The target is a DUF4326 domain-containing protein from Phaeodactylibacter sp.

Target sequence: MPKRIHRKTRYTKLPEGAVLVTRGSRWGNPFRLVEHGGEYTREESIRLYREYIIKKIREEPERYDLSLLRGKDLACSCKLEELCHGDVLLELANGPAFA

Starting nanobody, numbered sequentially along the chain: QVQLQESGGGLVQAGGSLRLSCAASGRTSSIILMGWYRQAPGKERELVATIIGRKPPSYADSVRGRFTIARDNAKNTVYLQMNSLNPEDTAVYYCNALSFDRRRGRTYDYWGQGTQVTVSS

Here is the predicted structure of the unmutated complex.
């Protein structure tokens, strides 16, 4: 099953086929956490990201093509025990709504 | 393709409740997300609630604690239970489905025709 990968540093070598979903990628979360100099709690950031990414997929379907993520492990800087925008992406790419 | 049919709208007094239903038909196995949006006159359509896979539902701040989205997988139907309604909830409510066609690698966005909810003071 596709999973999140914690990327400790930019030098961390990713497994083959993993996709970066960090801030520098098209999949990045623009709602920065207070702990990183932003204005959002983790829960708020992820809720806003969910609405944001759905809108991006709707408005720019070629750029935000879920086939790029489906079946792929997703790498971000968030710790695995923390909620992360990568969890939203995993669910959208790999899960049906009526499962 | 997917078809969406809303029902349950109407006129209700402030403080009252309504339950909206949205039945999905067609290629429902490709649906990855269902939700409710609303649009008041002169305003942009805004997200009210969504359900994705097995994750907890997500709600707009303005409806959190008052509205509940739920699903009936056997009927391919989602519901929006709206409690403690106030006049600011007056809007056309639209059911939405986002589908993902794995063969084409494309997402498709489907909307119902909308159902009017009017909350009088």

All structures and binding outcomes described here are computed predictions, not measurements.

Could replacements I to L at position 31 and T to V at position 50 boost the binder's affinity for the target?

Prediction: No, binding likely stays level, so the starting nanobody remains the working design. In CDR1, the backbone hydrogen bond of residue 31 shifts from target A97 to F98. In CDR2, valine lacks threonine's hydroxyl, and hydrogen bonding to target R50 disappears. Binder S58 now bonds to that arginine, which may compensate.

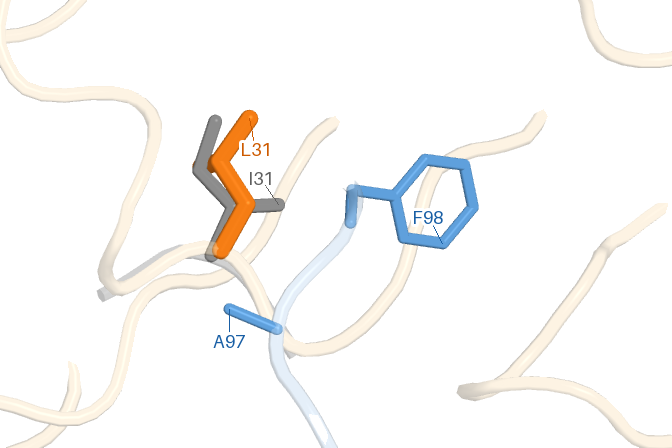
I to L at position 31 near target A97 and F98, with the old side chain gray, the new one orange and target residues blue. Only one of the repeated predictions is pictured each time, with dashes for its possible hydrogen bonds; a bond that most other predictions lack is treated as absent in the text.

Is it true that L to Q at position 33 and R to T at position 54 would leave binding unaffected?

Prediction: No, binding would drop sharply. Binder L33 normally rests against target I54, while binder R54 makes a backbone hydrogen bond to target E91. The mutant cannot be placed reliably on the target. Polar glutamine may suit the hydrophobic I54 poorly, though either replacement could be responsible.

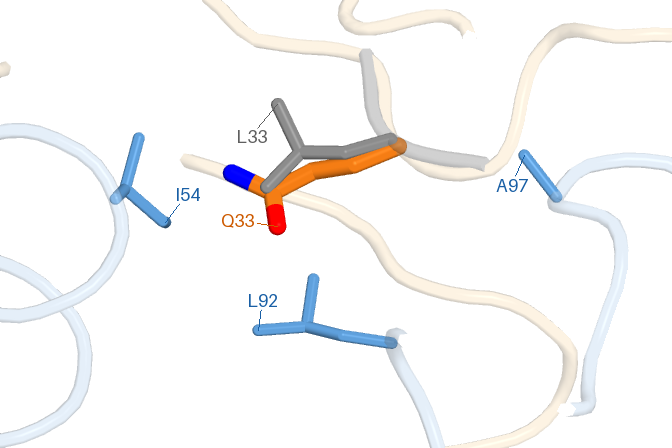
L to Q at position 33, overlaid on the earlier pose, with target I54, L92 and A97.

Is the mutant with I to M at position 32 and M to Y at position 34 a weaker or stronger partner for the target?

Prediction: Much weaker, it appears. The original CDR1 residues make hydrophobic contacts, I32 with target L92 and M34 with target F98. No dependable binding arrangement emerges for the mutant, perhaps because a longer chain and a bulky ring do not fit here.

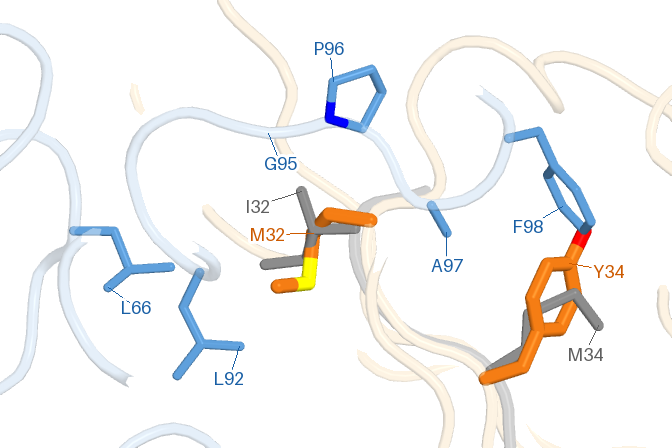
I to M at position 32 and M to Y at position 34, overlaid on the earlier pose, with target L92 and F98.

Could I to L at position 52 and S to E at position 58 boost binding?

Prediction: Yes, they likely do, and both enter the working design. In CDR2, leucine keeps isoleucine's contacts with target R50, E91 and L92. Glutamate reaches target R47 as well as R50, which serine already touches. A negative charge plausibly suits these arginines, but neither replacement is tested alone.

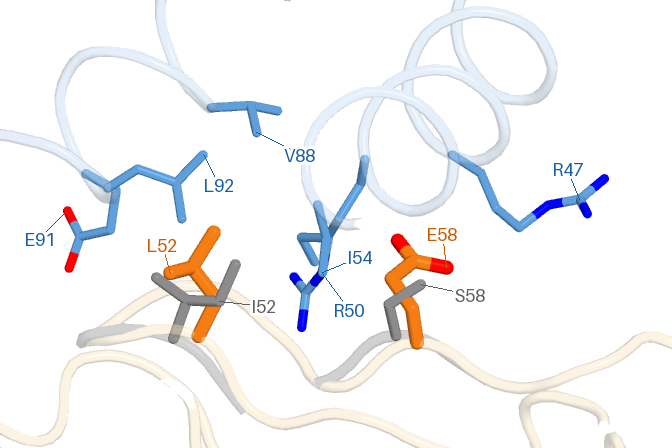
I to L at position 52 and S to E at position 58, with target R47, R50, E91 and L92.

Would G to D at both positions 53 and 105 leave binding unaffected?

Prediction: No, binding would fall steeply. Binder G53 only grazes target E91 and P96, and binder G105 grazes target D65 and S67. The mutant's placement is uncertain, but each aspartate would add bulk and negative charge near an acidic target residue, a possible source of repulsion.

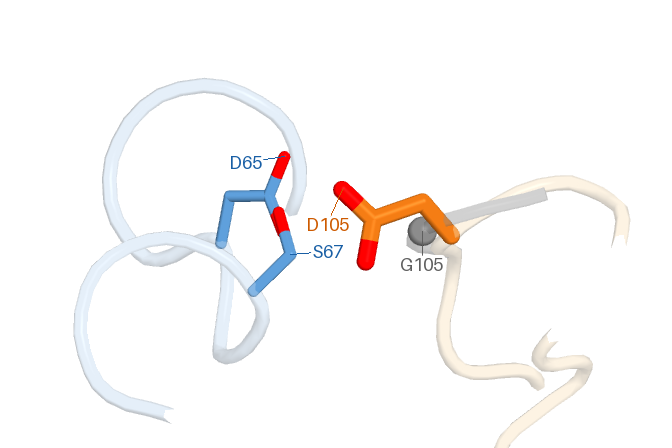
G to D at position 105, overlaid on the earlier pose, with target D65 and S67.

Do L to I at position 52 and G to P at position 105 make a weaker or stronger partner?

Prediction: Weaker, it appears. The restored isoleucine retains leucine's neighbors and adds target I54, while proline, like glycine, hardly meets target D65 and S67. Binder R54 and R71 lose their respective packing against target P96 and F98. Proline may constrain CDR3, but the contacts offer no clear explanation.

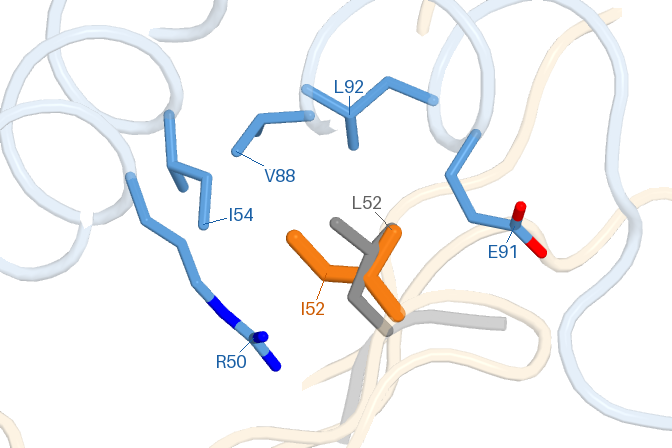
L to I at position 52, with target R50, I54, E91 and L92.

Could S to Q at position 29 and L to V at position 52 strengthen binding?

Prediction: No, they likely reduce it greatly. Binder S29 just brushes target A97, whereas binder L52 lies against target R50, E91 and L92. With no trustworthy model of the mutant complex, the cause remains open.

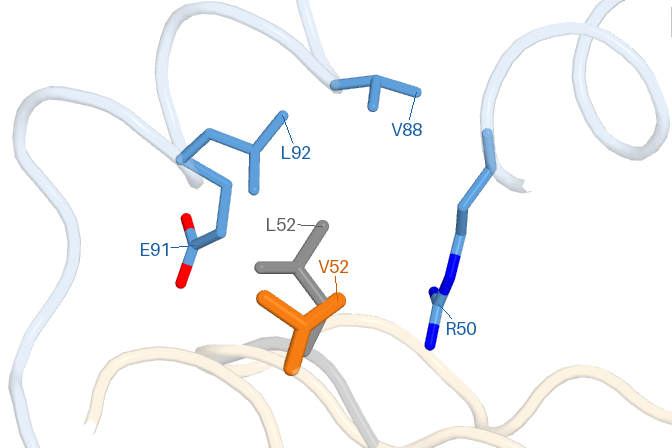
L to V at position 52, overlaid on the earlier pose, with target R50, E91 and L92.

Is it true that G to D at position 53 and R to N at position 102 would make no difference to binding?

Prediction: No, binding would drop a long way. Binder R102 touches the like-charged target R70, so asparagine might ease repulsion, yet the mutant finds no convincing position. Aspartate at 53 again accompanies a large loss, suggesting that it fits poorly near target E91.

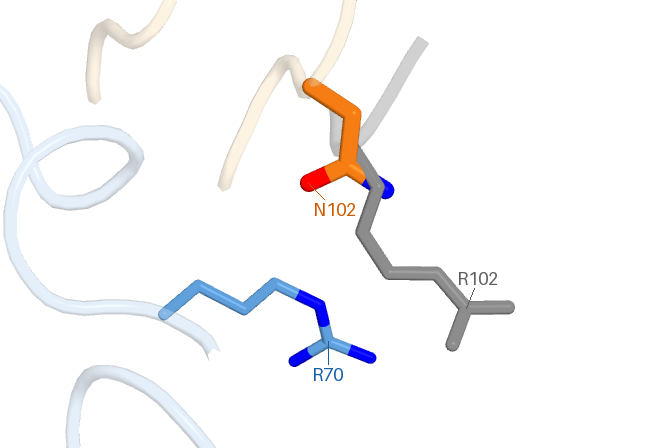
R to N at position 102, overlaid on the earlier pose, with target R70.

Is the mutant with I to F at position 31 and G to S at position 53 a weaker or stronger partner?

Prediction: Far weaker, it appears. Residue 31 keeps its packing and backbone hydrogen bond with target F98, and serine adds a hydrogen bond to the backbone of target P96. However, binder T50 loses its backbone bond to target R50, and binder L52 leaves target L92. Even a small side chain at 53 may displace CDR2, although the new ring at 31 could contribute.

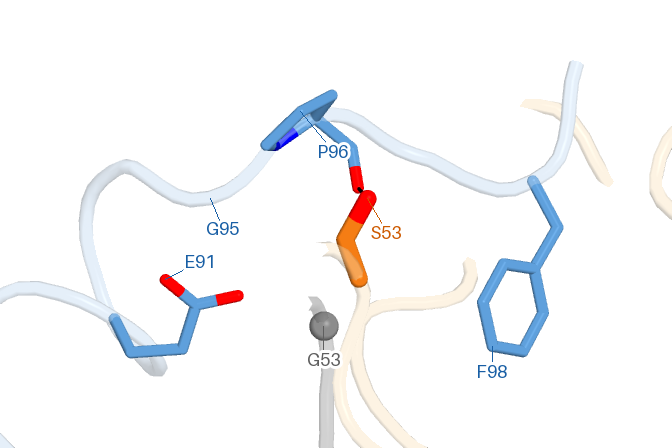
G to S at position 53, with target E91, G95, P96 and F98.

Could I to L at position 32 and R to S at position 54 boost affinity?

Prediction: No, they likely cut it sharply. In the working design, I32 contacts target L92, while R54 touches target P96 and forms a salt bridge with target E91. The mutant has no reliable pose. Serine cannot supply that charge pairing, and leucine's different branching may also matter.

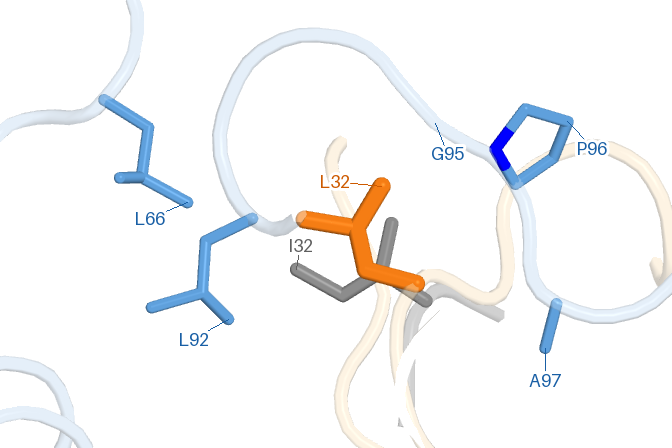
I to L at position 32, with target L66, L92 and A97.

Would S to G at position 30 and L to K at position 33 leave binding unchanged?

Prediction: No, binding would decline greatly. Binder S30 scarcely reaches target A97, but binder L33 sits against target I54. The new contacts cannot be established, though a charge on that hydrophobic surface is a plausible liability.

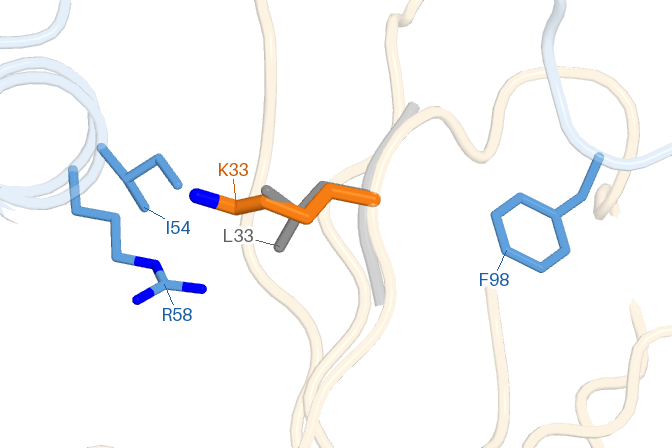
L to K at position 33, overlaid on the earlier pose, with target I54, R58 and F98.

Do M to I at position 34 and L to F at position 98 give a weaker or stronger partner?

Prediction: Stronger, it appears, and both are carried forward. Isoleucine preserves methionine's contact with target F98. At the binder's own position 98, in CDR3, leucine only skims target I57 and R58, whereas phenylalanine packs against them. The larger ring may fill space along this helix, though its effect is not isolated.

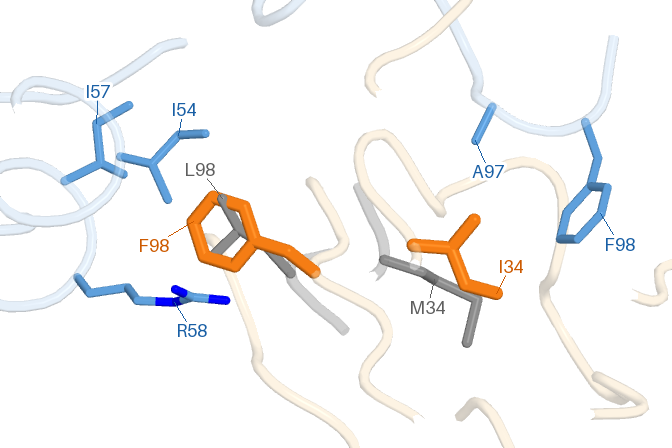
M to I at position 34 and L to F at position 98, with target I57, R58 and F98.

Could L to A at position 33 and R to V at position 54 improve binding?

Prediction: No, they likely weaken it severely. Alanine retains little of leucine's contact with target I54, and residue 54 loses its backbone hydrogen bond to target E91. Binder T50 also stops bonding to target R50, and binder F100 leaves target R70, suggesting a disturbance that spreads across the interface.

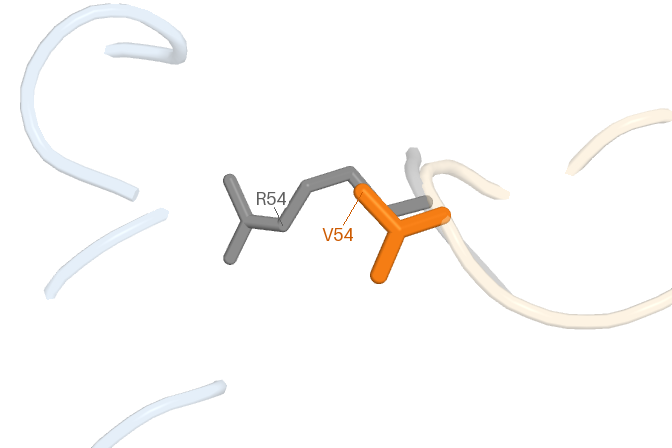
R to V at position 54, with the old binder overlaid on the new pose.

Is it true that S to T at position 29 and R to I at position 102 would leave binding unaffected?

Prediction: Yes, essentially unaffected, and neither is kept. Residue 29 grazes target P96 before and after. Isoleucine maintains contact with target R70 while removing the like-charge pairing, which suggests that this repulsion costs little.

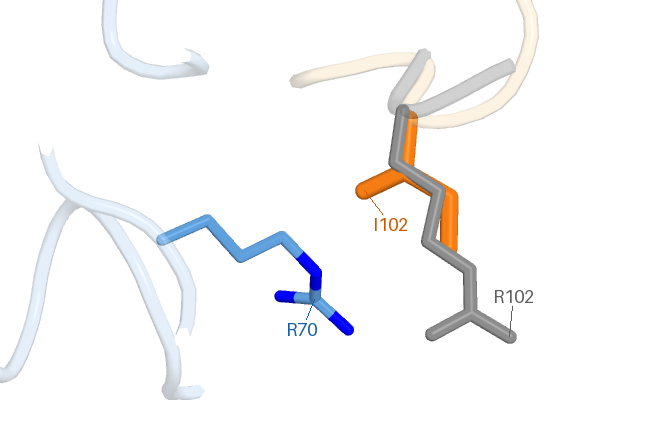
R to I at position 102, with target R70.

Is the mutant with T to Y at position 50 and F to I at position 100 a weaker or stronger partner?

Prediction: Much weaker, it appears. Binder T50 hydrogen bonds to target R50, and binder F100 spans target L66, S67 and R70. No credible complex emerges after the replacements. Tyrosine may crowd the first site, while isoleucine may cover the second poorly.

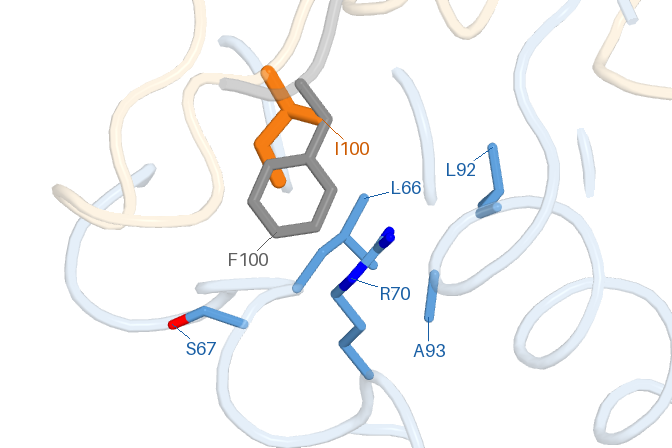
F to I at position 100, with target L66, S67 and R70.

Could K to L at position 55 and P to D at position 56 boost binding?

Prediction: Yes, they likely do, and both join the working design. Leucine keeps lysine's contact with target E91 and adds the hydrophobic target V88. Proline hardly reaches target R50, but aspartate makes a backbone hydrogen bond to it and brings an opposite charge nearby. Either CDR2 replacement, or both, could account for the gain.

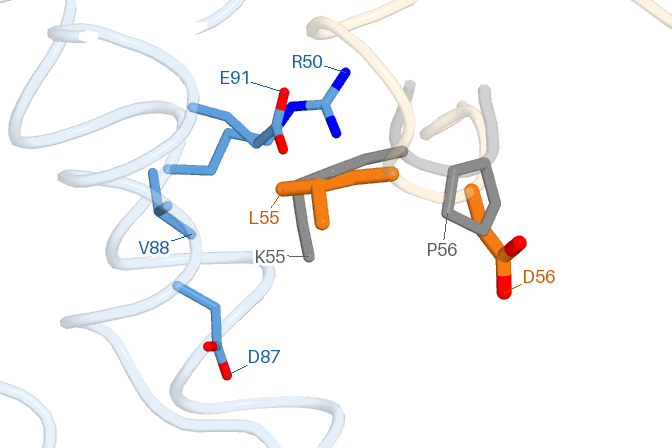
K to L at position 55 and P to D at position 56, with target R50, V88 and E91.

Would I to L at position 34 and L to G at position 52 leave binding unaffected?

Prediction: Yes, essentially, so the working design stands. Glycine gives up packing against target R50, E91 and L92, while the new L34 touches target A97 as well as F98. Binder A24 and N73 gain contacts with target F98 and A99, respectively. These gains along the target's tail may offset the losses, so a large side chain at 52 seems dispensable in this setting.

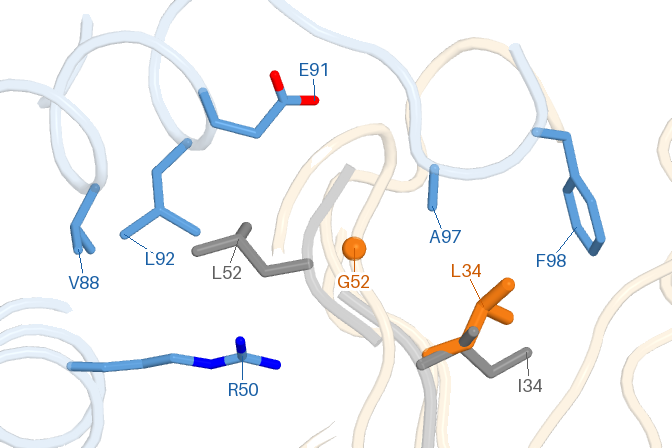
I to L at position 34 and L to G at position 52, with target R50, E91, L92, A97 and F98.

Do F to A at position 98 and F to Y at position 100 make a weaker or stronger partner?

Prediction: Far weaker, it appears. Alanine loses the ring's packing against target I57 and R58. Tyrosine still meets target L66 and S67 and hydrogen bonds to the latter's backbone, but no longer rests on target R70. The new bond seemingly cannot repay the lost packing.

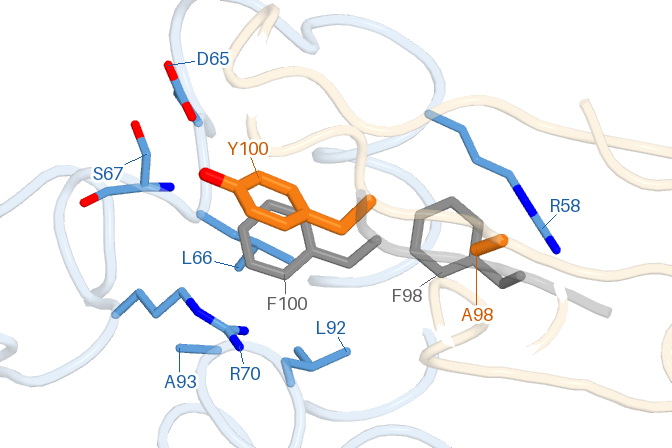
F to A at position 98 and F to Y at position 100, with target R58, L66, S67 and R70.

Could I to V at position 32 and F to L at position 100 raise affinity?

Prediction: No, they likely reduce it. Valine only brushes target L92, where isoleucine packs. Leucine holds on to target L66 but loses phenylalanine's contacts with target S67 and R70. Both remain hydrophobic, so size and shape probably matter too.

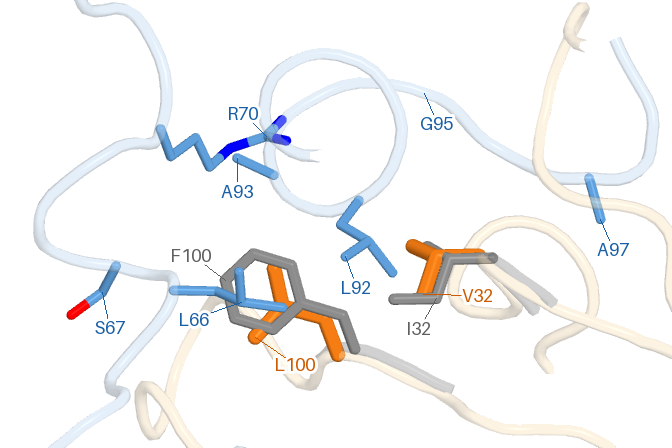
I to V at position 32 and F to L at position 100, with target L66, S67, R70 and L92.

The best design overall carries M to I at position 34, I to L at 52, K to L at 55, P to D at 56, S to E at 58 and L to F at 98. It is predicted to bind far better than the starting nanobody, with moderate confidence in the modelled interface.

Final sequence: QVQLQESGGGLVQAGGSLRLSCAASGRTSSIILIGWYRQAPGKERELVATILGRLDPEYADSVRGRFTIARDNAKNTVYLQMNSLNPEDTAVYYCNAFSFDRRRGRTYDYWGQGTQVTVSS

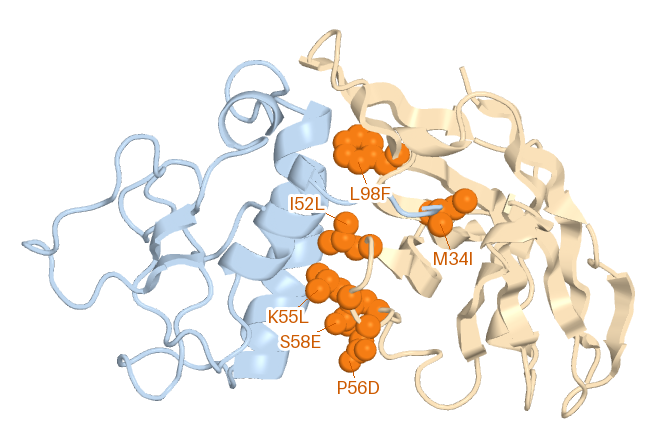
The final complex, with the target pale blue, the binder pale orange and side chains that differ from the start as orange spheres.

The predictions favor a binder that covers this target's helices and tail with well-fitted hydrophobic side chains, although paired replacements make each single-position preference an inference. In CDR1, that means I32 against target L92, L33 against target I54, and nonaromatic hydrophobic residues at 31 and 34 beside target F98. In CDR3, phenylalanine is favored at 98, against target I57 and R58, and at 100, against target L66, S67 and R70.

In CDR2, the predictions favor acidic residues at 56 and 58 facing the target's R47 and R50 patch, a small residue at 50, glycine at 53, arginine at 54 near target E91, and leucine at 55 against target V88. Leucine suits 52 but is not always required. Binder Y37, N96 and D109 supply polar contacts to target R58, though no mutant tests them.

The predictions argue against adding a side chain at 53, making 33 polar or tiny, shortening 54, putting tyrosine at 34 or 50, reshaping 32, or replacing the phenylalanines at 98 and 100.